The binder covers a patch of its target, a dTTP/UTP pyrophosphatase from Actinomycetota, that is built from a largely acidic loop, the helix that follows it and a neighboring strand. Charged side chains alternate here with exposed aromatic and aliphatic ones. Every structure described here is a computer model, and every gain or loss of binding is a prediction, with no measurement behind it.

The target sequence is: MRLVLASRSPRRSLLLATAGFPHDIRVSEVDESLFDGESIPDAVLRLSHLKVHSVSRKEGEVVLGADTIVVLDGSALGKPVDPSDAREMLARLSGRAHSVLTGWTAIGDRGERFGFTESRVTFRSLKTSEISSYVDEVQPFDKAGAYALQGDNGRLVADVDGSRANVMGLPLREVVDALEELGIERSAPDR

The starting binder, a 64-residue minibinder, is: SKERDEKIFKHLSVLYYLFVKRGVRLSEKTIKVFLRDLKRLAKTNPEAKKMLKEFEEKLKKIKR

Backbone model:
């Protein structure tokens, strides 16, 4: 059984590799639009399924896909379009808690597993200068909510309630269990 | 447009699969959007019409 990741996210790929799951990357372009009125949990499940089913799966492959949405005040925060938008998003998140939801789908010859996980993330209270420095240094334009937990080390994030791996883009415990049930064995040399 | 409707149909097909085939409980808000859009597509798309029938049958079993 071979694992295929249907995501361009370097964070998801690193999470899998570090957990002992080598994989190929195979991605098809999909419409990631949200429906007006759709709940966020339903959206992340739908989008993760869409990503997986848009990739041609071969016999003996397990395809894993995921979708992550940052939610503040009931609304999704997307990727910032420019530095001003990134600063505004970080200012809105500053000193508050928000949710990060990741939906995931894995499909193979033995069937399909899927789910979603929610984590609560609390930001420190950020000064305008801290926000500006972060945007200039990190260039967070490929990240929902204009930030990443990976490598943060307390710069923005004060606390995570729930799975930290989920905030990084993939709820590892749930996904690893699903991959093993679908026939992917953890492959790691002796540590 | 036709291209827009094809994109919408692809998304609706995923919601249909989750609800009808996998038994995922969708929110009432999601069901409302699904039915509105699928009913529109079912006027000219036979596969959408089939999906709509199955979706409504499943919904009746759940709601009582």
């Amino acid at each position: 059984m071979r694992l295929v990741l249907a995501s361009r996210s370097p964070r998801r790929s690193l999470l899998l590799a570090t957990a002992g799951f080598p994989h190929d990357i195979r991605v098809s372009e999909v419409d990631e639009s949200l429906f007006d009125g759709e709940s966020i949990p339903d959206a992340v499940l739908r989008l993760s399924h869409l990503k997986v089913h848009s990739v041609s799966r071969k016999e003996g492959e397990v395809v894993l896909g995921a979708d992550t949405i940052v939610v503040l005040d009931g609304s999704a925060l997307g990727k910032p379009v420019d530095p001003s938008d990134a600063r505004e998003m970080l200012a809105r998140l500053s000193g508050r808690a928000h949710s990060v939801l990741t939906g995931w789908t894995a499909i193979g010859d033995r069937g399909e597993r899927f789910g979603f996980t929610e984590s609560r993330v609390t930001f420190r209270s950020l000064k305008t200068s801290e926000i500006s420095s972060y945007v200039d240094e990190v260039q967070p334009f490929d990240k929902a909510g204009a930030y990443a937990l990976q490598g943060d080390n307390g710069r923005l994030v004060a606390d995570v309630d729930g799975s930290r791996a989920n905030v990084m883009g993939l709820p590892l415990r749930e996904v690893v269990d699903a991959l093993e049930e679908l026939g992917i064995e953890r492959s790691a040399p002796d540590r | 447009s036709k291209e827009r409707d094809e994109k919408i149909f692809k998304h609706l097909s995923v919601l249909y699969y989750l609800f009808v085939k996998r038994g995922v409980r969708l929110s009432e808000k999601t069901i409302k959007v699904f039915l509105r859009d699928l009913k529109r597509l079912a006027k000219t798309n036979p596969e959408a019409k089939k999906m709509l029938k199955e979706f409504e049958e499943k919904l009746k079993k759940i709601k009582r």

The binder's first helix lies across target F35 in the loop, L45, R46, H49 and L50 in the helix, and E112 and F114 in the strand. The binder chain then turns past target D42, and its second helix runs beside target G37, E38 and S39. Each mutant alters the binder and is compared with the incumbent, the best design up to that point, which is initially the starting sequence.

The first mutant is L18->F, in the first helix, where the leucine packs against target L45 and H49. By the model, this mutant is far less likely to bind. It finds no convincing placement on the target, so its contacts cannot be read. Phenylalanine is just as hydrophobic but larger and flatter, and it may not fit the space that the leucine fills.

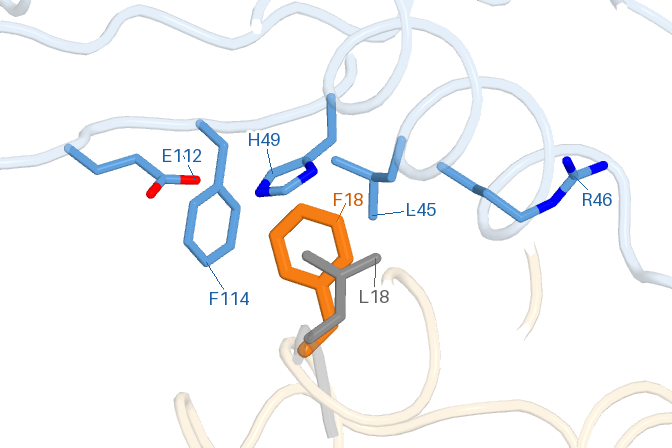
L18->F near target L45, R46, H49, E112 and F114, with the old side chain in gray, the new one in orange and target residues in blue. Each close-up shows one of several predicted models, with close polar atoms joined by dashes; the text counts only contacts that most of the models share.

L26->H changes a leucine in the binder's connecting loop that rests against target D42. Computed binding goes down. The histidine keeps that contact and adds a hydrogen bond to D42, while binder R22 and T30 gain hydrogen bonds to the backbone of target E112 and to target S39, respectively. However, binder L18 loses its packing on target L45. That loss, or the cost of stripping water from a polar ring, may outweigh the new bonds.

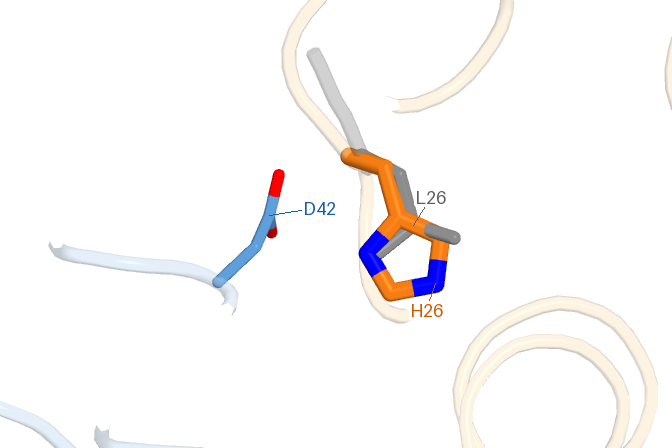
L26->H beside target D42.

In the same loop, V24->I lengthens a valine that leans on target F114. The mutation is predicted to impair binding, and the model cannot settle on a bound arrangement. Isoleucine adds only one carbon, so space may be tight here, though there are no dependable contacts to confirm it.

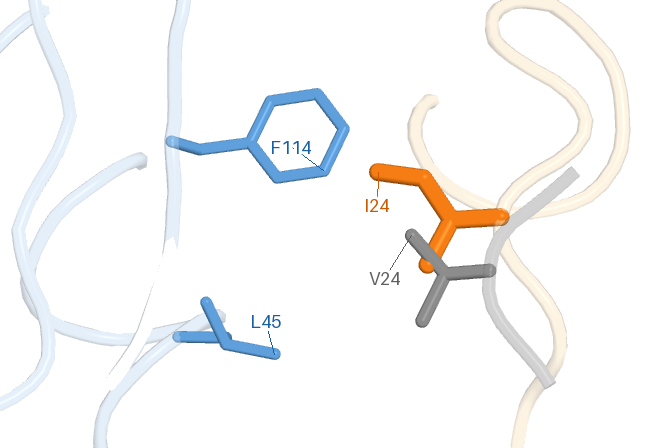
V24->I with target L45 and F114.

L15->R puts a charge into the first helix, at a leucine that lies against target F35 and R46. It is predicted to be severely damaging, and no reliable complex emerges. Although acidic target residues are nearby, an arginine would probably give up nonpolar packing and bring its positive charge close to that of R46.

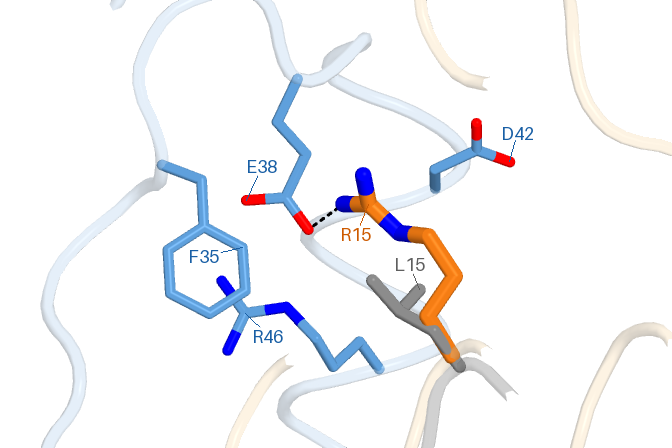
L15->R among target F35, E38, D42 and R46.

Near the start of the second helix, K29->S shortens a lysine that packs against target G37. The modelled interface improves greatly. The serine forms a hydrogen bond to the backbone of G37. Glycine leaves its backbone unusually accessible, and a short hydroxyl side chain can plausibly engage it without the cost of immobilizing a long, flexible lysine. This mutant becomes the incumbent, and the mutants that follow carry S29.

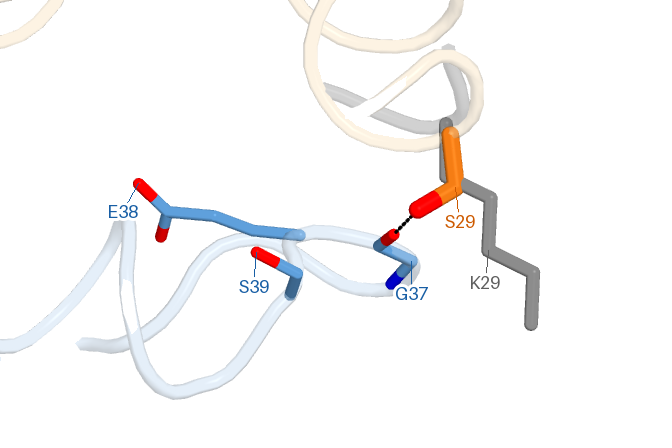
K29->S next to target G37, E38 and S39.

Y17->F removes the hydroxyl from a first-helix tyrosine that packs on target H49 and hydrogen-bonds to target E112. The mutant is less likely to bind, according to the model. Phenylalanine cannot make the hydrogen bond, and its ring only grazes H49 and E112. The hydroxyl therefore seems to serve both as a partner for the carboxylate and as a tether that holds the ring against the histidine.

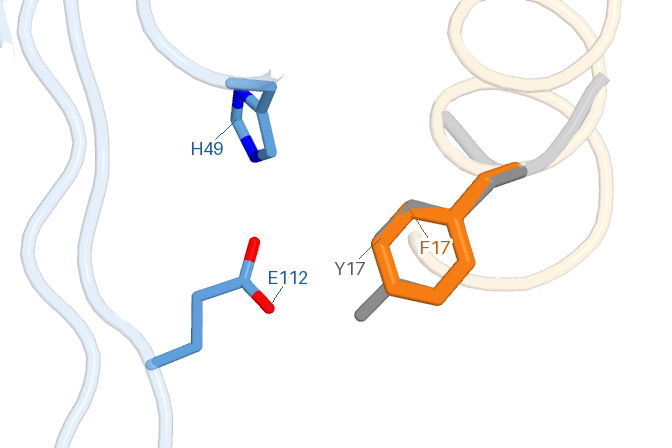
Y17->F with target H49 and E112.

L18->A returns to the leucine that sits on target L45 and H49, this time with a smaller residue. Computed binding falls steeply, and the binder has no well-defined position on the target. Alanine presumably leaves a gap where the leucine was. Since phenylalanine also fares badly, the site appears to select for size and shape as well as hydrophobicity.

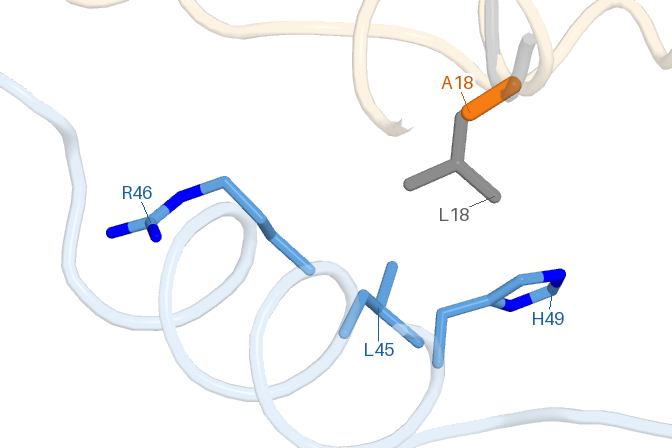
L18->A, superimposed on the earlier design's pose, with target L45, R46 and H49.

R22->L replaces the arginine at the end of the first helix, which forms a salt bridge with target E112 and packs on target F114. The modelled interface deteriorates sharply. Leucine still touches both residues, and binder L18 picks up a contact with target R46, but the salt bridge is gone. A hydrocarbon against the E112 carboxylate is probably a poor substitute for a complementary charge.

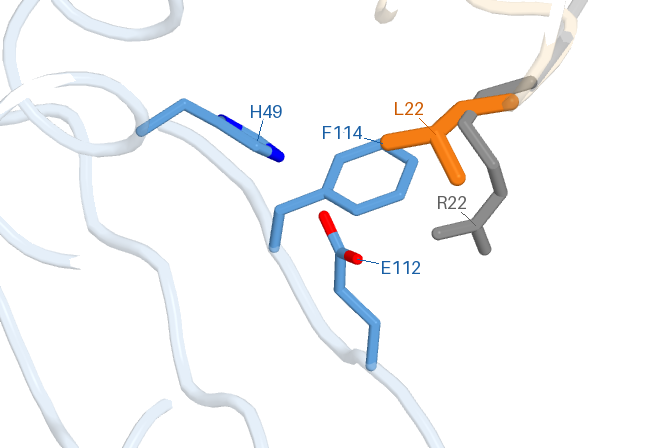
R22->L with target H49, E112 and F114.

R22->A cuts the same arginine, the partner of target E112 and F114, back to a methyl group. This is predicted to impair binding severely. Alanine retains contact with F114 alone, and binder L18 again reaches target R46. Both replacements keep some packing on the aromatic ring and both lose the salt bridge, which points to the charge pair as the arginine's main contribution.

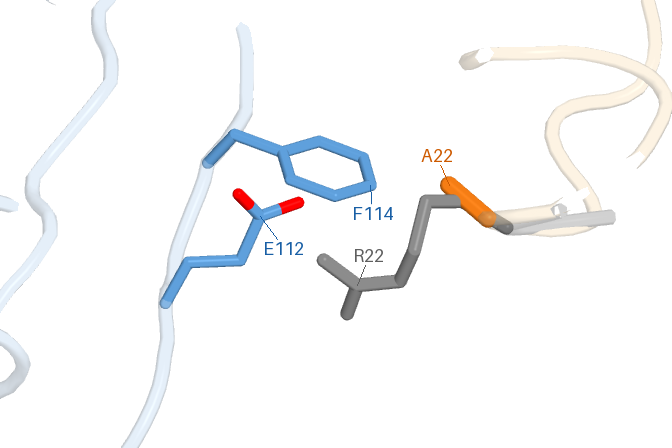
R22->A with target E112 and F114.

L12->V shortens a first-helix leucine that packs on target F35. Computed binding goes down by a wide margin. The valine makes no lasting contact with the target, and binder L15 and V33 also lose their hold on F35, while binder F34 comes to touch target F35 and E38. The leucine's reach seems to organize a whole hydrophobic cluster around this ring. Valine's weaker preference for helices may add to the cost.

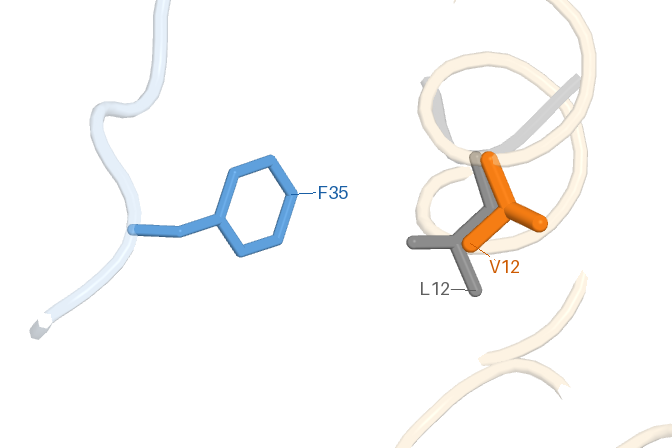
L12->V beside target F35.

Y17->R offers a positive charge in place of the tyrosine that lies on target H49 and bonds to target E112. The model makes this mutant much less likely to bind. No salt bridge to E112 appears: the arginine merely brushes target H49 and H53, and binder L18 loses contact with target L45. Together with the phenylalanine result, this suggests that the position needs a ring and a hydrogen-bond donor in the geometry that tyrosine provides.

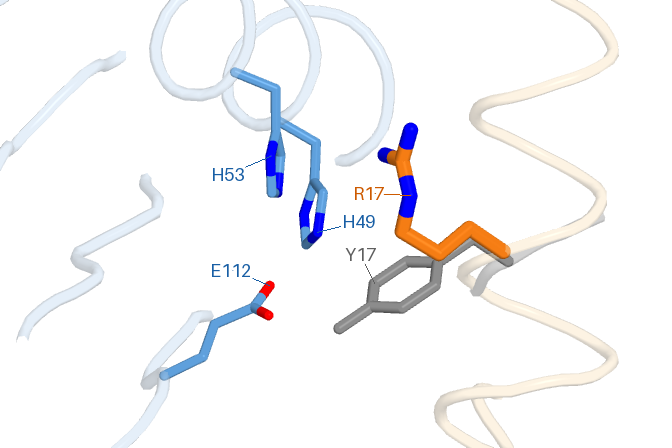
Y17->R with target H49, H53 and E112.

T30->V alters a second-helix threonine that packs on target E38 and D42 and hydrogen-bonds to D42 and the backbone of target S39. The mutation is predicted to be highly damaging, leaving no trustworthy bound structure. Valine has nearly the same shape as threonine, with a methyl in place of the hydroxyl, so the missing hydrogen bonds are the likeliest cause.

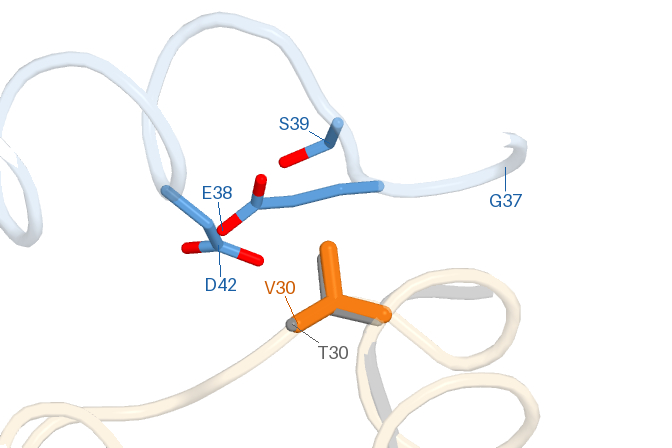
T30->V, overlaid on the earlier design's pose, with target G37, E38, S39 and D42.

S27->Y enlarges a loop serine that hydrogen-bonds to target D42 through both its backbone and its side chain. Computed binding drops heavily, and the model cannot place the mutant with any certainty. Tyrosine also has a hydroxyl, but carries it much farther from the backbone. It probably overshoots D42, and its ring may crowd the close approach that the backbone bond requires.

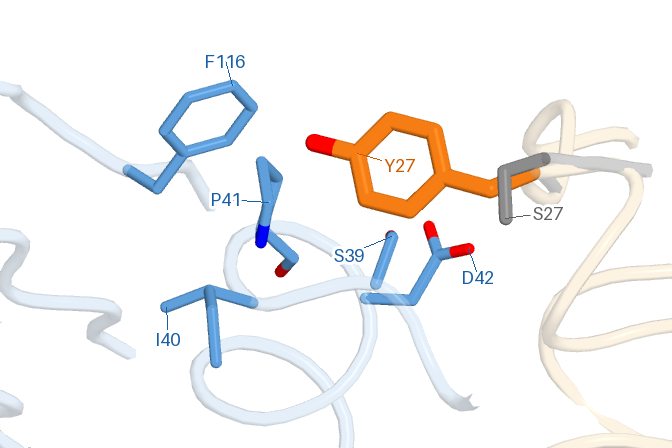
S27->Y, set onto the earlier design's pose, with target S39, I40, P41, D42 and F116.

I8->V trims an isoleucine in the first helix that only just reaches target F35. The change is predicted to be tolerated, with binding about the same. Valine makes equally faint contact, so the lost carbon was apparently doing little at the interface. The incumbent stays, keeping its isoleucine.

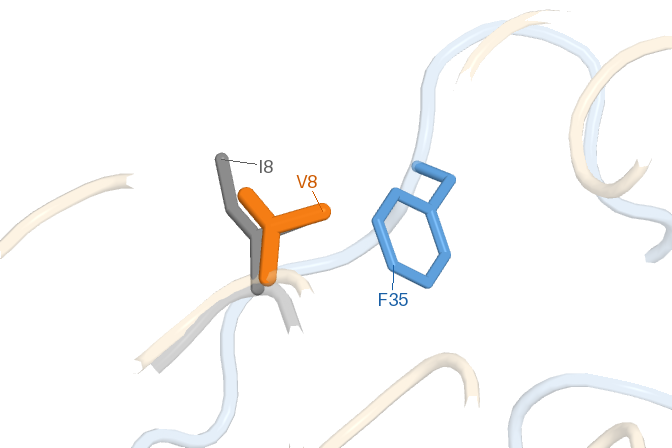
I8->V near target F35.

L15->E tries a negative charge at the leucine that packs on target F35 and R46. The modelled interface deteriorates badly, and no credible binding mode remains. Glutamate might in principle pair with R46, but it would also sit by an aromatic ring and near the acidic target residues E38 and D42. With both charge signs disfavored, the simplest inference is that this position needs nonpolar packing.

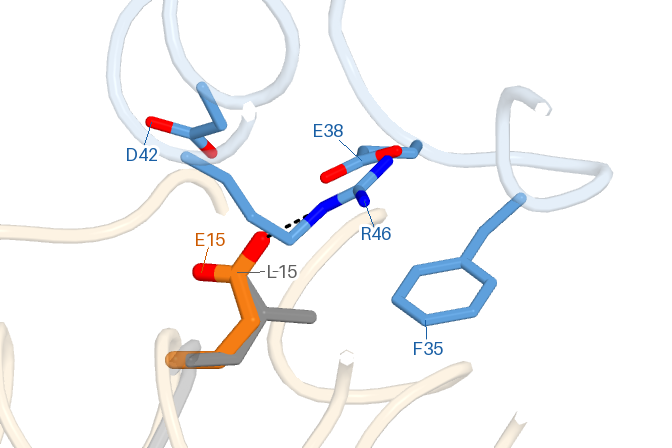
L15->E among target F35, E38, D42 and R46.

S29->H replaces the recently acquired serine, which hydrogen-bonds to the backbone of target G37. By the model, the mutant is far less likely to bind, and its position on the target is uncertain. Histidine can donate a hydrogen bond too, but its ring is probably too bulky to do so here. Serine surpasses both lysine and histidine, consistent with a site that suits a small donor.

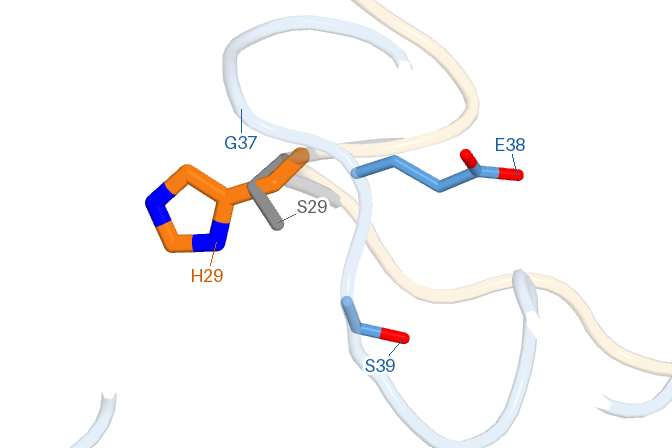
S29->H next to target G37, E38 and S39.

D37->K reverses the charge of a second-helix aspartate that makes only glancing contact with target F35. The mutation is predicted to be advantageous. The lysine packs on F35, and binder L18 gains contact with target F114. Lysine's hydrocarbon stem likely covers the ring better than a short carboxylate does. Its positive charge may also suit the acidic target loop, although it forms no salt bridge with the target. This mutant becomes the incumbent, carrying both S29 and K37.

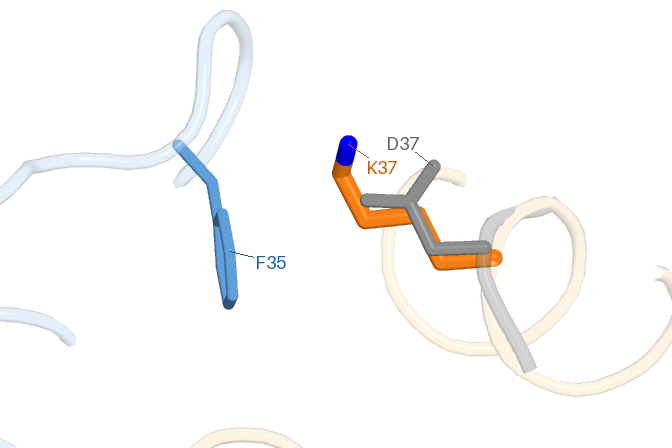
D37->K beside target F35.

I62->V shortens an isoleucine in the third helix that has no persistent contact with the target. Computed binding is essentially unchanged. The valine likewise stays clear of the target, as might be expected for a conservative change away from the interface, and the mutation is not kept.

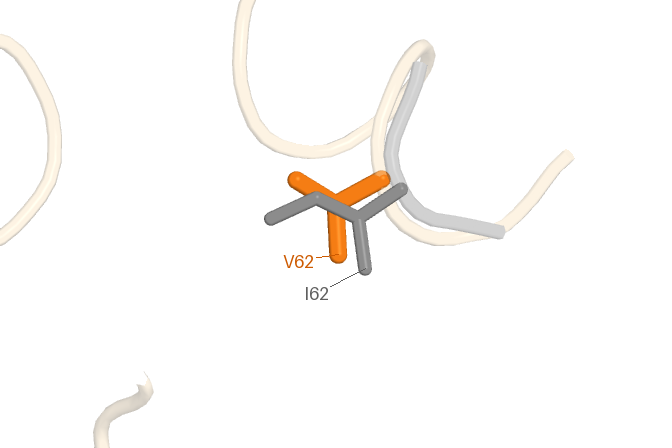
I62->V, with no target residue close enough to be drawn.

The best design overall is therefore K29->S + D37->K. The model places it on the target with confidence and finds it far more likely to bind than the starting design.

Its sequence is: SKERDEKIFKHLSVLYYLFVKRGVRLSESTIKVFLRKLKRLAKTNPEAKKMLKEFEEKLKKIKR

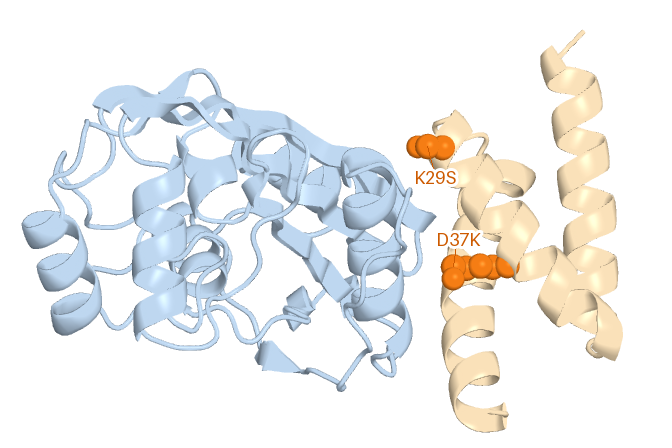
The whole final complex, with the target in pale blue, the binder in pale orange and the side chains that differ from the start as orange spheres.

The predictions favor a binder that surrounds target F35 with hydrocarbon, using leucines at binder positions 12 and 15, supported by V33 and the stem of K37. On the side of target L45 and F114, they favor closely fitted aliphatic residues, leucine at binder position 18 and valine at 24. Binder K10, H11 and V14 also contact the target, with H11 hydrogen-bonding to target D31 and R46, but these positions are untested.

The polar parts of the target appear to want precisely placed partners. Target E112 is best served by a salt bridge from binder R22 and a hydrogen bond from binder Y17, whose ring also lies on target H49. Target D42 and the backbone of target G37 and S39 favor small hydroxyl residues, namely binder S27, S29 and T30, with L26 packed alongside.

The changes to avoid, by these predictions, are a charge of either sign at binder position 15, a shorter residue at 12 or 18, extra bulk at 18, 24, 27 or 29, and loss of the hydroxyls at 17 and 30 or the charge at 22. Histidine at 26 is also disfavored, despite its added hydrogen bonds. The modelled gains come from residues flanking the target's loop: a small donor for its exposed backbone and a longer, positively charged side chain against its phenylalanine.